# Nanobody substitutions against a bacterial cupin domain-containing protein

Target sequence: MSHGHVSADWYDQDRDEWVLLVEGGARLSLEGEGEIVLGPGDHLLIPAHVRHRVTWTDPARRTIWLAIHFD

Starting nanobody, numbered sequentially along the chain: QVQLQESGGGLVQPGGSLRLSCAASGLTNSDTIWSWYRQAPGKERELVATTDSRTGKTQYADSVKGRFTISRDNAKNTVSLQMNSLKPEDTAVYYCNLHIPGVVIHEFYWGQGTQVTVSS

Modelled complex:
């Protein structure tokens, strides 16, 4: 399941995920760690089973990010 | 590249109906997640409805369930929001959002919004 849209539900997955924000902006909430703001060039490793969701994307421009899932 | 344009907003009496549309230009992808959001003065944008082309899954905010229907037309690259039994609380700017979920590359686009006003 993609993590690219703002979601009301928490996402929990079996694989590690690496995220790089390329353009625009996003805010990501990780359960137990609060909200993380991503701007262009920022990246984050989300370990397997860390619940997370996208809480915001920049309304003024397109947002492009990369998501790579691995074990 | 991809641009979204909402239409169909306006002034309507309580109990009335409106149909919003959002058209995408430059869209070549078939896997899409379309959403409608709304923002009332002084409030943050809230999700109203979403539909995922890959799974067929459709979700609605509790406040609109049973009154609003999201639908999409793949041939025209459009999504619509049929709004029935409108209430003053539905007054807001409505925004279209498109998520293009690639295998690795994900893109998100917003429209500029269309005003819906429900007032007697």
């Amino acid at each position: 399941m993609s993590h690219g849209h703002v979601s009301a539900d928490w996402y929990d997955q079996d694989r590690d995920e690496w995220v790089l924000l390329v353009e625009g902006g996003a805010r990501l909430s990780l359960e137990g760690e609060g909200e993380i703001v991503l701007g262009p060039g920022d990246h984050l490793l989300i370990p397997a089973h860390v619940r997370h969701r996208v809480t915001w994307t920049d309304p003024a421009r397109r947002t492009i990010w990369l998501a790579i899932h691995f074990d | 590249q991809v641009q979204l344009q909402e239409s169909g907003g306006g002034l309507v009496q309580p109990g009335g109906s409106l149909r919003l549309s959002c058209a995408a230009s430059g869209l070549t992808n078939s896997d899409t997640i379309w959403s409608w959001y709304r923002q009332a003065p002084g409030k943050e944008r809230e999700l109203v409805a979403t539909t995922d082309s890959r799974t067929g899954k459709t979700q609605y905010a509790d406040s609109v369930k049973g009154r609003f229907t999201i639908s999409r037309d793949n041939a025209k690259n459009t999504v619509s929001l049929q709004m029935n039994s409108l209430k003053p609380e539905d007054t807001a700017v409505y925004y279209c959002n498109l998520h293009i979920p690639g295998v690795v590359i994900h893109e998100f686009y917003w429209g500029q919004g269309t005003q819906v006003t429900v007032s007697s």

Every complex described here is a computed model, and every binding outcome is a prediction drawn from those models rather than a measurement.

## Pro101→Arg

The first mutant changes Pro101 in the binder's CDR3, a residue with no steady target contact. It scores above the starting design. Arg101 finds no lasting partner either, so the contacts do not explain the gain, although removing proline's ring may relax the loop. Pro101→Arg is carried forward, and this mutant becomes the baseline, the best design so far.

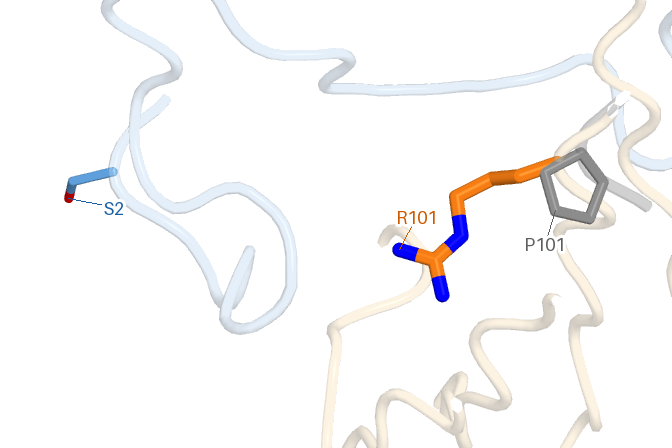
Pro101→Arg near target Ser2, with the old side chain in gray, the new one in orange and the target in blue. These views use one predicted model apiece and draw its polar contacts as dashes; the discussion ignores those that don't recur across predictions.

## Tyr109→Phe

Tyr109, in CDR3, lies against target Arg62, and phenylalanine removes only its hydroxyl. The mutant is predicted to bind worse than the baseline, so tyrosine stays. Phe109 still meets Arg62, and salt bridges appear from binder Glu44 to target Arg27 and from binder Glu107 to Arg62. These contacts do not account for the loss: added salt bridges need not mean a better design.

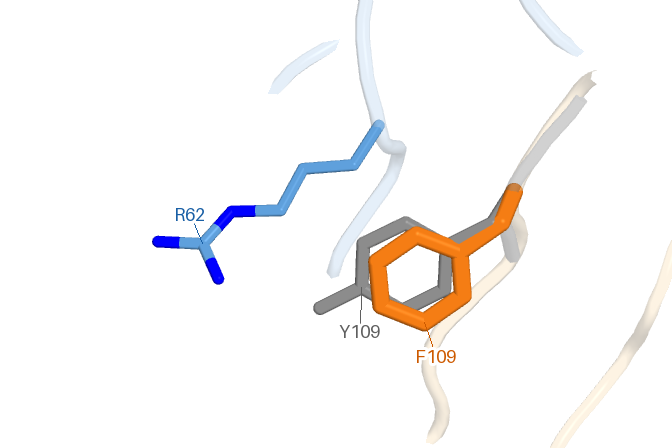
Tyr109→Phe beside target Arg62.

## Phe108→Tyr

Phe108 in CDR3 rests against target Thr57, Thr63 and Trp65, and shares a backbone hydrogen bond with Thr63. Adding a hydroxyl to make tyrosine leaves predicted binding about the same, and the baseline stands. Tyr108 keeps all these contacts, which suggests that the hydroxyl is accommodated but contributes little.

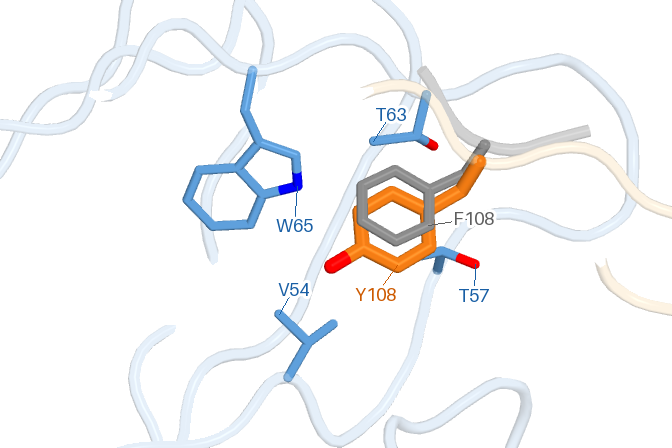
Phe108→Tyr with target Val54, Thr57, Thr63 and Trp65.

## Ser35→Thr

Ser35 in CDR1 has no stable contact with the target, and threonine adds a methyl group to it. The mutant scores level with the baseline and is not kept. Binder Arg45 now leans on target Pro59, but Thr35 itself engages nothing on the target, probably the reason so little changes.

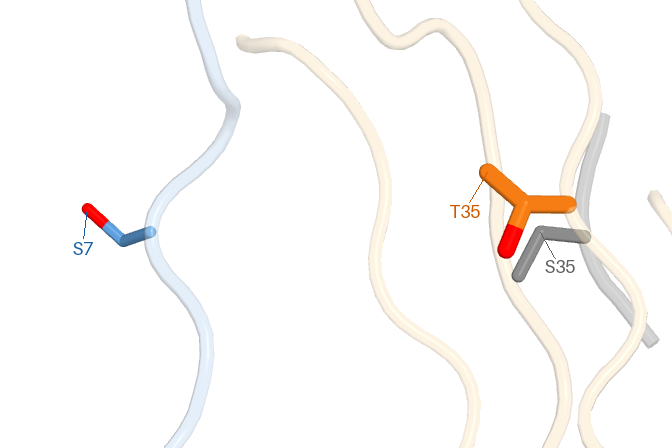
Ser35→Thr near target Ser7.

## Tyr109→Pro

This substitution puts proline in place of the CDR3 tyrosine that contacts target Arg62. The mutant scores far below the baseline and is discarded. It has no reliable modelled placement on the target, so new contacts cannot be read. Proline removes the large side chain and restricts the backbone, and either change could unsettle this stretch of CDR3.

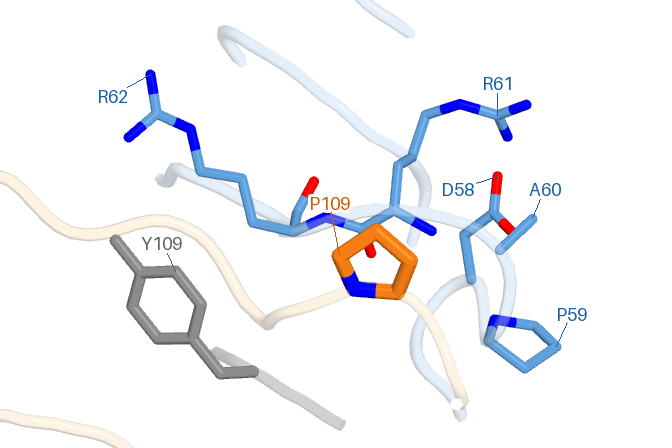
Tyr109→Pro, overlaid on the baseline's pose, with target Asp58, Pro59, Ala60, Arg61 and Arg62.

## Glu107→Pro

Glu107 in CDR3 only grazes target Thr63 and Ile64. With proline here, the nanobody is predicted to bind far more weakly, so glutamate stays. No dependable binding arrangement emerges. In the baseline, the flanking binder residues pair with a target strand through their backbones. Proline lacks an amide hydrogen and fits poorly within strands, so it plausibly disrupts that pairing.

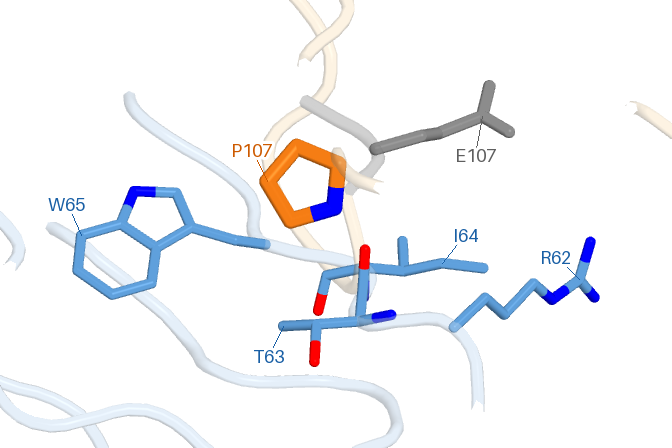
Glu107→Pro, overlaid on the baseline's pose, with target Arg62, Thr63, Ile64 and Trp65.

## Tyr109→Asp

Here binder Tyr109, which lies against positively charged target Arg62, becomes a short, negatively charged aspartate. The mutant is predicted to bind far worse and is dropped. Its position on the target is too uncertain to assign contacts. A reasonable inference is that an opposite charge cannot replace the packing surface that tyrosine offers the arginine.

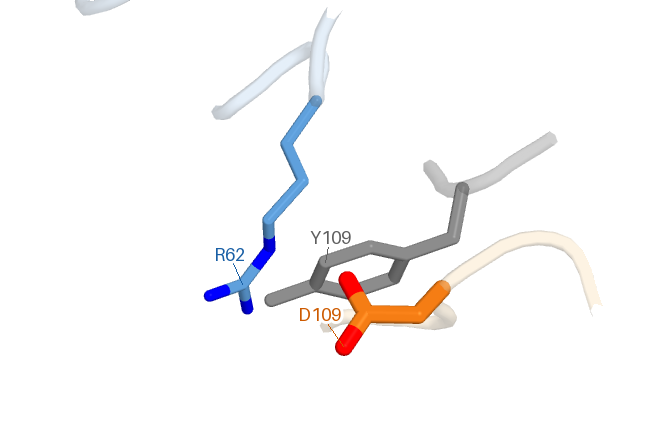
Tyr109→Asp beside target Arg62.

## Ile105→Tyr

Ile105 in CDR3 makes a hydrophobic contact with target Leu66. The tyrosine mutant scores below the baseline, which keeps its isoleucine. Tyr105 still reaches Leu66, so no partner is lost. The branched aliphatic side chain may simply fit against leucine better than a larger ring with a polar tip.

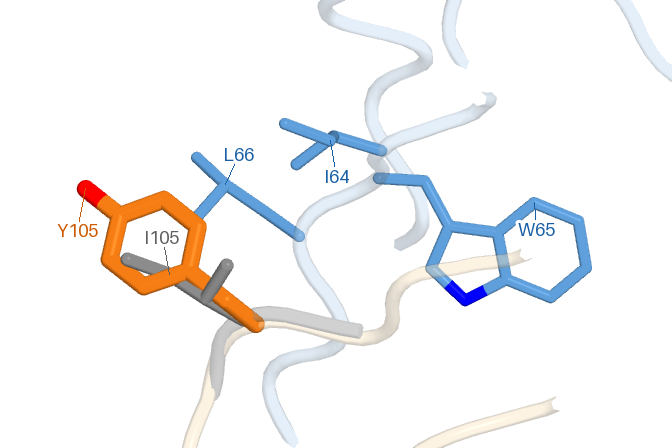
Ile105→Tyr with target Ile64, Trp65 and Leu66.

## Val104→Thr

Val104 in CDR3 touches target Leu66 and forms a backbone hydrogen bond with target Ala67. Replacing it with threonine makes no appreciable difference to predicted binding, and valine is retained. Thr104 preserves both interactions, probably because it has nearly the same branched shape and likewise suits an extended backbone.

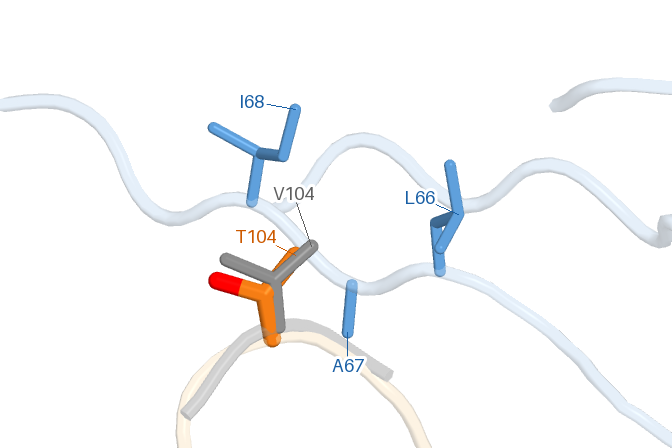
Val104→Thr with target Leu66, Ala67 and Ile68.

## Tyr109→Ala

Alanine trims binder Tyr109, the partner of target Arg62, down to a methyl group. This mutant scores far below the baseline and is set aside. Ala109 holds no steady target contact, and the nanobody shifts on the target. Since alanine brings neither a charge nor proline's rigidity, the result suggests that side-chain bulk here helps hold the binder in place.

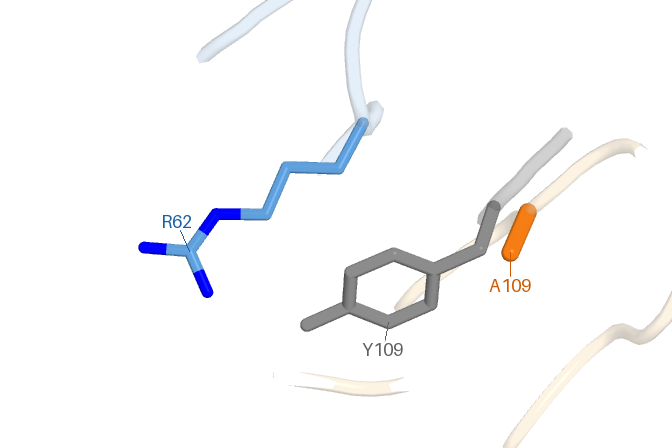
Tyr109→Ala beside target Arg62.

## Tyr109→Leu

Leucine replaces the ring of binder Tyr109, which contacts target Arg62, with a branched aliphatic group. The mutant is predicted to bind about as well as the baseline, which stays unchanged. Leu109 keeps the Arg62 contact, and binder Glu107 gains a salt bridge to that arginine. Neither the ring nor the hydroxyl appears essential. Phenylalanine makes these same contacts yet fares worse, so exact shape may matter.

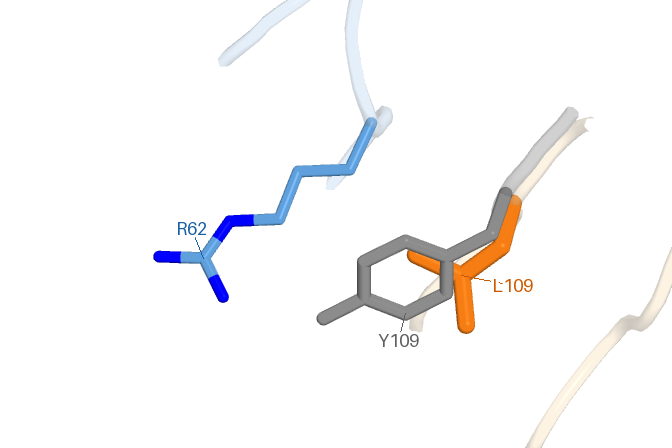
Tyr109→Leu beside target Arg62.

## Ser35→Asn

Ser35 of CDR1, which lacks a steady target partner, now becomes the larger, polar asparagine. The mutant scores on a par with the baseline and is not adopted. Asn35 makes no lasting target contact either. Together with the threonine result, this suggests that modest polar changes here have little bearing on the interface.

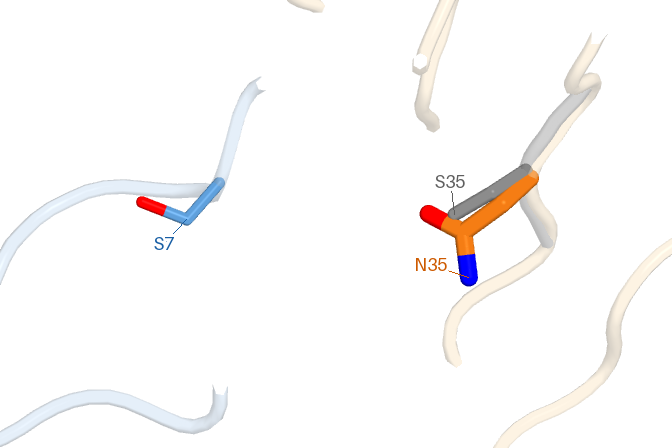
Ser35→Asn near target Ser7.

## Glu107→Ala

This substitution removes the charge and most of the side chain from binder Glu107, which lightly brushes target Thr63 and Ile64. Predicted binding is essentially unchanged, and the baseline stands. Ala107 brushes the same residues. The glutamate side chain thus seems dispensable, which points to the backbone as the source of proline's penalty here.

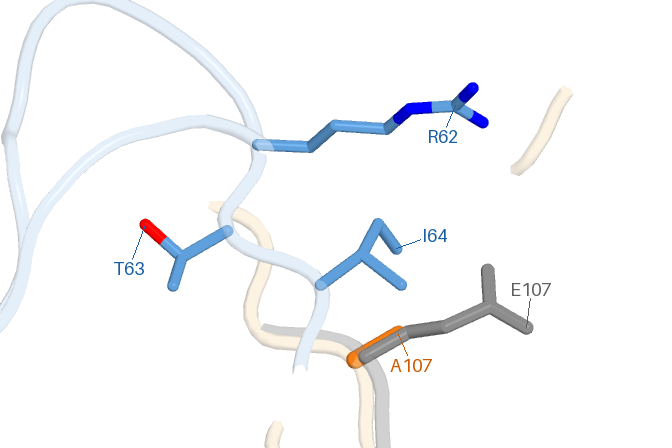
Glu107→Ala with target Arg62, Thr63 and Ile64.

## Thr50→Leu

Thr50 in CDR2 has no consistent target contact in the baseline, and leucine is longer and more hydrophobic. The two designs score about the same, so threonine remains. Leu50 does reach target Ala8, but contact with so small a side chain may bury too little surface to matter.

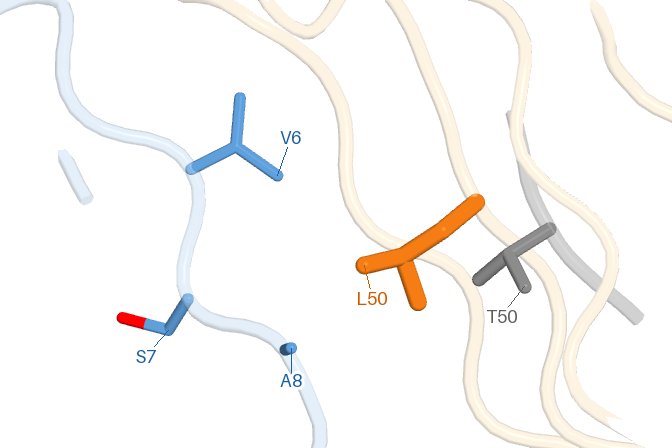
Thr50→Leu with target Val6, Ser7 and Ala8.

## Val103→Met

Val103 in CDR3 makes only glancing contact with target Ala67. With the longer, flexible methionine, the nanobody is predicted to bind about as tightly as before, and the substitution is not kept. Met103 also just skims Ala67, so its extra length apparently finds no useful target surface.

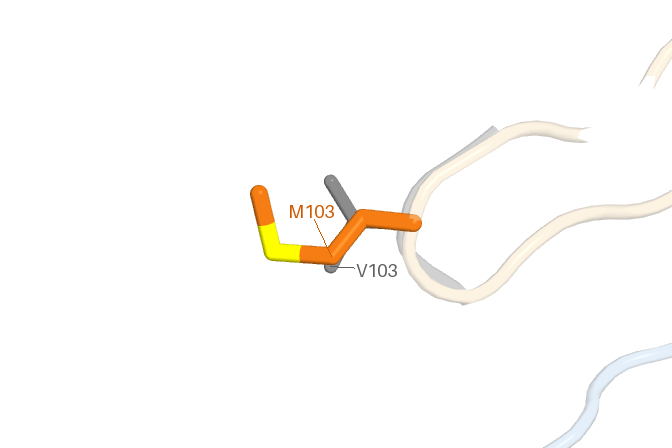
Val103→Met, with no target residue near enough to be drawn.

## Phe108→Leu

Binder Phe108 sits against target Thr57, Thr63 and Trp65, with a backbone hydrogen bond to Thr63. Leucine makes the side chain smaller while keeping it hydrophobic. The mutant scores far above the baseline and replaces it, carrying Phe108→Leu forward alongside Pro101→Arg.

Leu108 retains the backbone bond and nestles against target Gly4, Thr57 and Trp65. The nanobody shifts, bringing its Ile33 onto target His3 and His5, and its Thr50 onto His5. Binder Trp110 loses its hydrogen bond to target Thr57. Leucine probably permits a closer fit than either aromatic ring, letting CDR1 and CDR2 engage the target's N-terminal loop, a gain that seems to outweigh the lost bond.

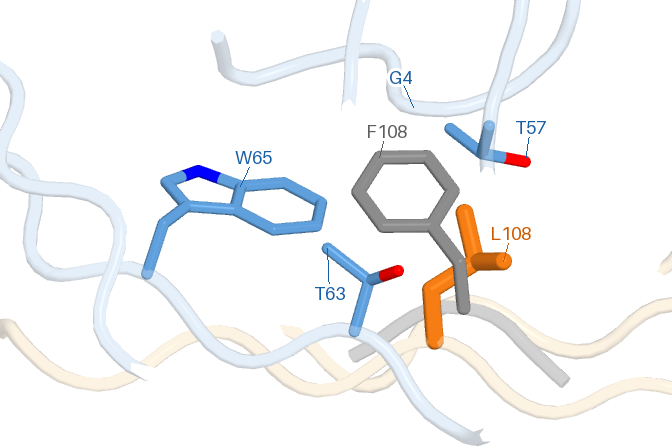
Phe108→Leu with target Gly4, Thr57, Thr63 and Trp65.

## Tyr109→Met

In the new baseline, binder Tyr109 still lies against target Arg62, and this mutant exchanges it for methionine. It is predicted to bind far more weakly, so tyrosine stays. The modelled placement is too unreliable to reveal contacts. Methionine may be too flexible to supply a well-defined packing surface, although the different baseline limits comparison with leucine at this position.

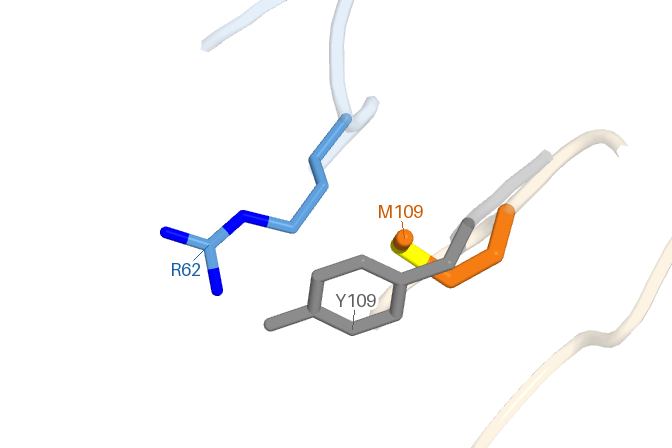
Tyr109→Met beside target Arg62.

## The final design

The best design overall combines Pro101→Arg and Phe108→Leu. It is predicted to bind far better than the starting nanobody, and its interface is modelled with confidence.

Final sequence: QVQLQESGGGLVQPGGSLRLSCAASGLTNSDTIWSWYRQAPGKERELVATTDSRTGKTQYADSVKGRFTISRDNAKNTVSLQMNSLKPEDTAVYYCNLHIRGVVIHELYWGQGTQVTVSS

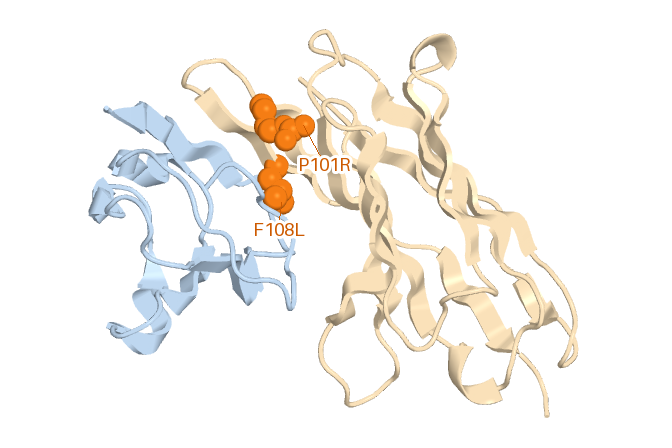
The whole final complex, with the target in pale blue, the binder in pale orange and the side chains from Pro101→Arg and Phe108→Leu as orange spheres.

## What this target wants from a binder

The predictions favor a CDR3 that runs along a target strand, with binder residues 104, 106 and 108 making backbone hydrogen bonds to target Ala67, Trp65 and Thr63. Position 108 does best with leucine rather than an aromatic ring. Against target Leu66, position 104 accepts valine or threonine, while 105 prefers isoleucine to tyrosine. Position 109 needs a substantial, suitably shaped side chain against target Arg62, with tyrosine retained and leucine comparable on the earlier baseline. Arginine is favored over proline at 101, without a contact to explain it.

Around this core, binder Ile33, Tyr37, Thr50, Gln59 and His99 hold the target's N-terminal region in the final model, and Trp110 meets target Asp58 and Pro59. The substitutions tried at binder positions 35, 50 and 103 make little difference.

The predictions argue strongly against proline at 107 and against proline, alanine, aspartate or methionine at 109, and less strongly against phenylalanine there. Overall, they favor intact backbone pairing and well-fitting side chains over added bulk or extra salt bridges.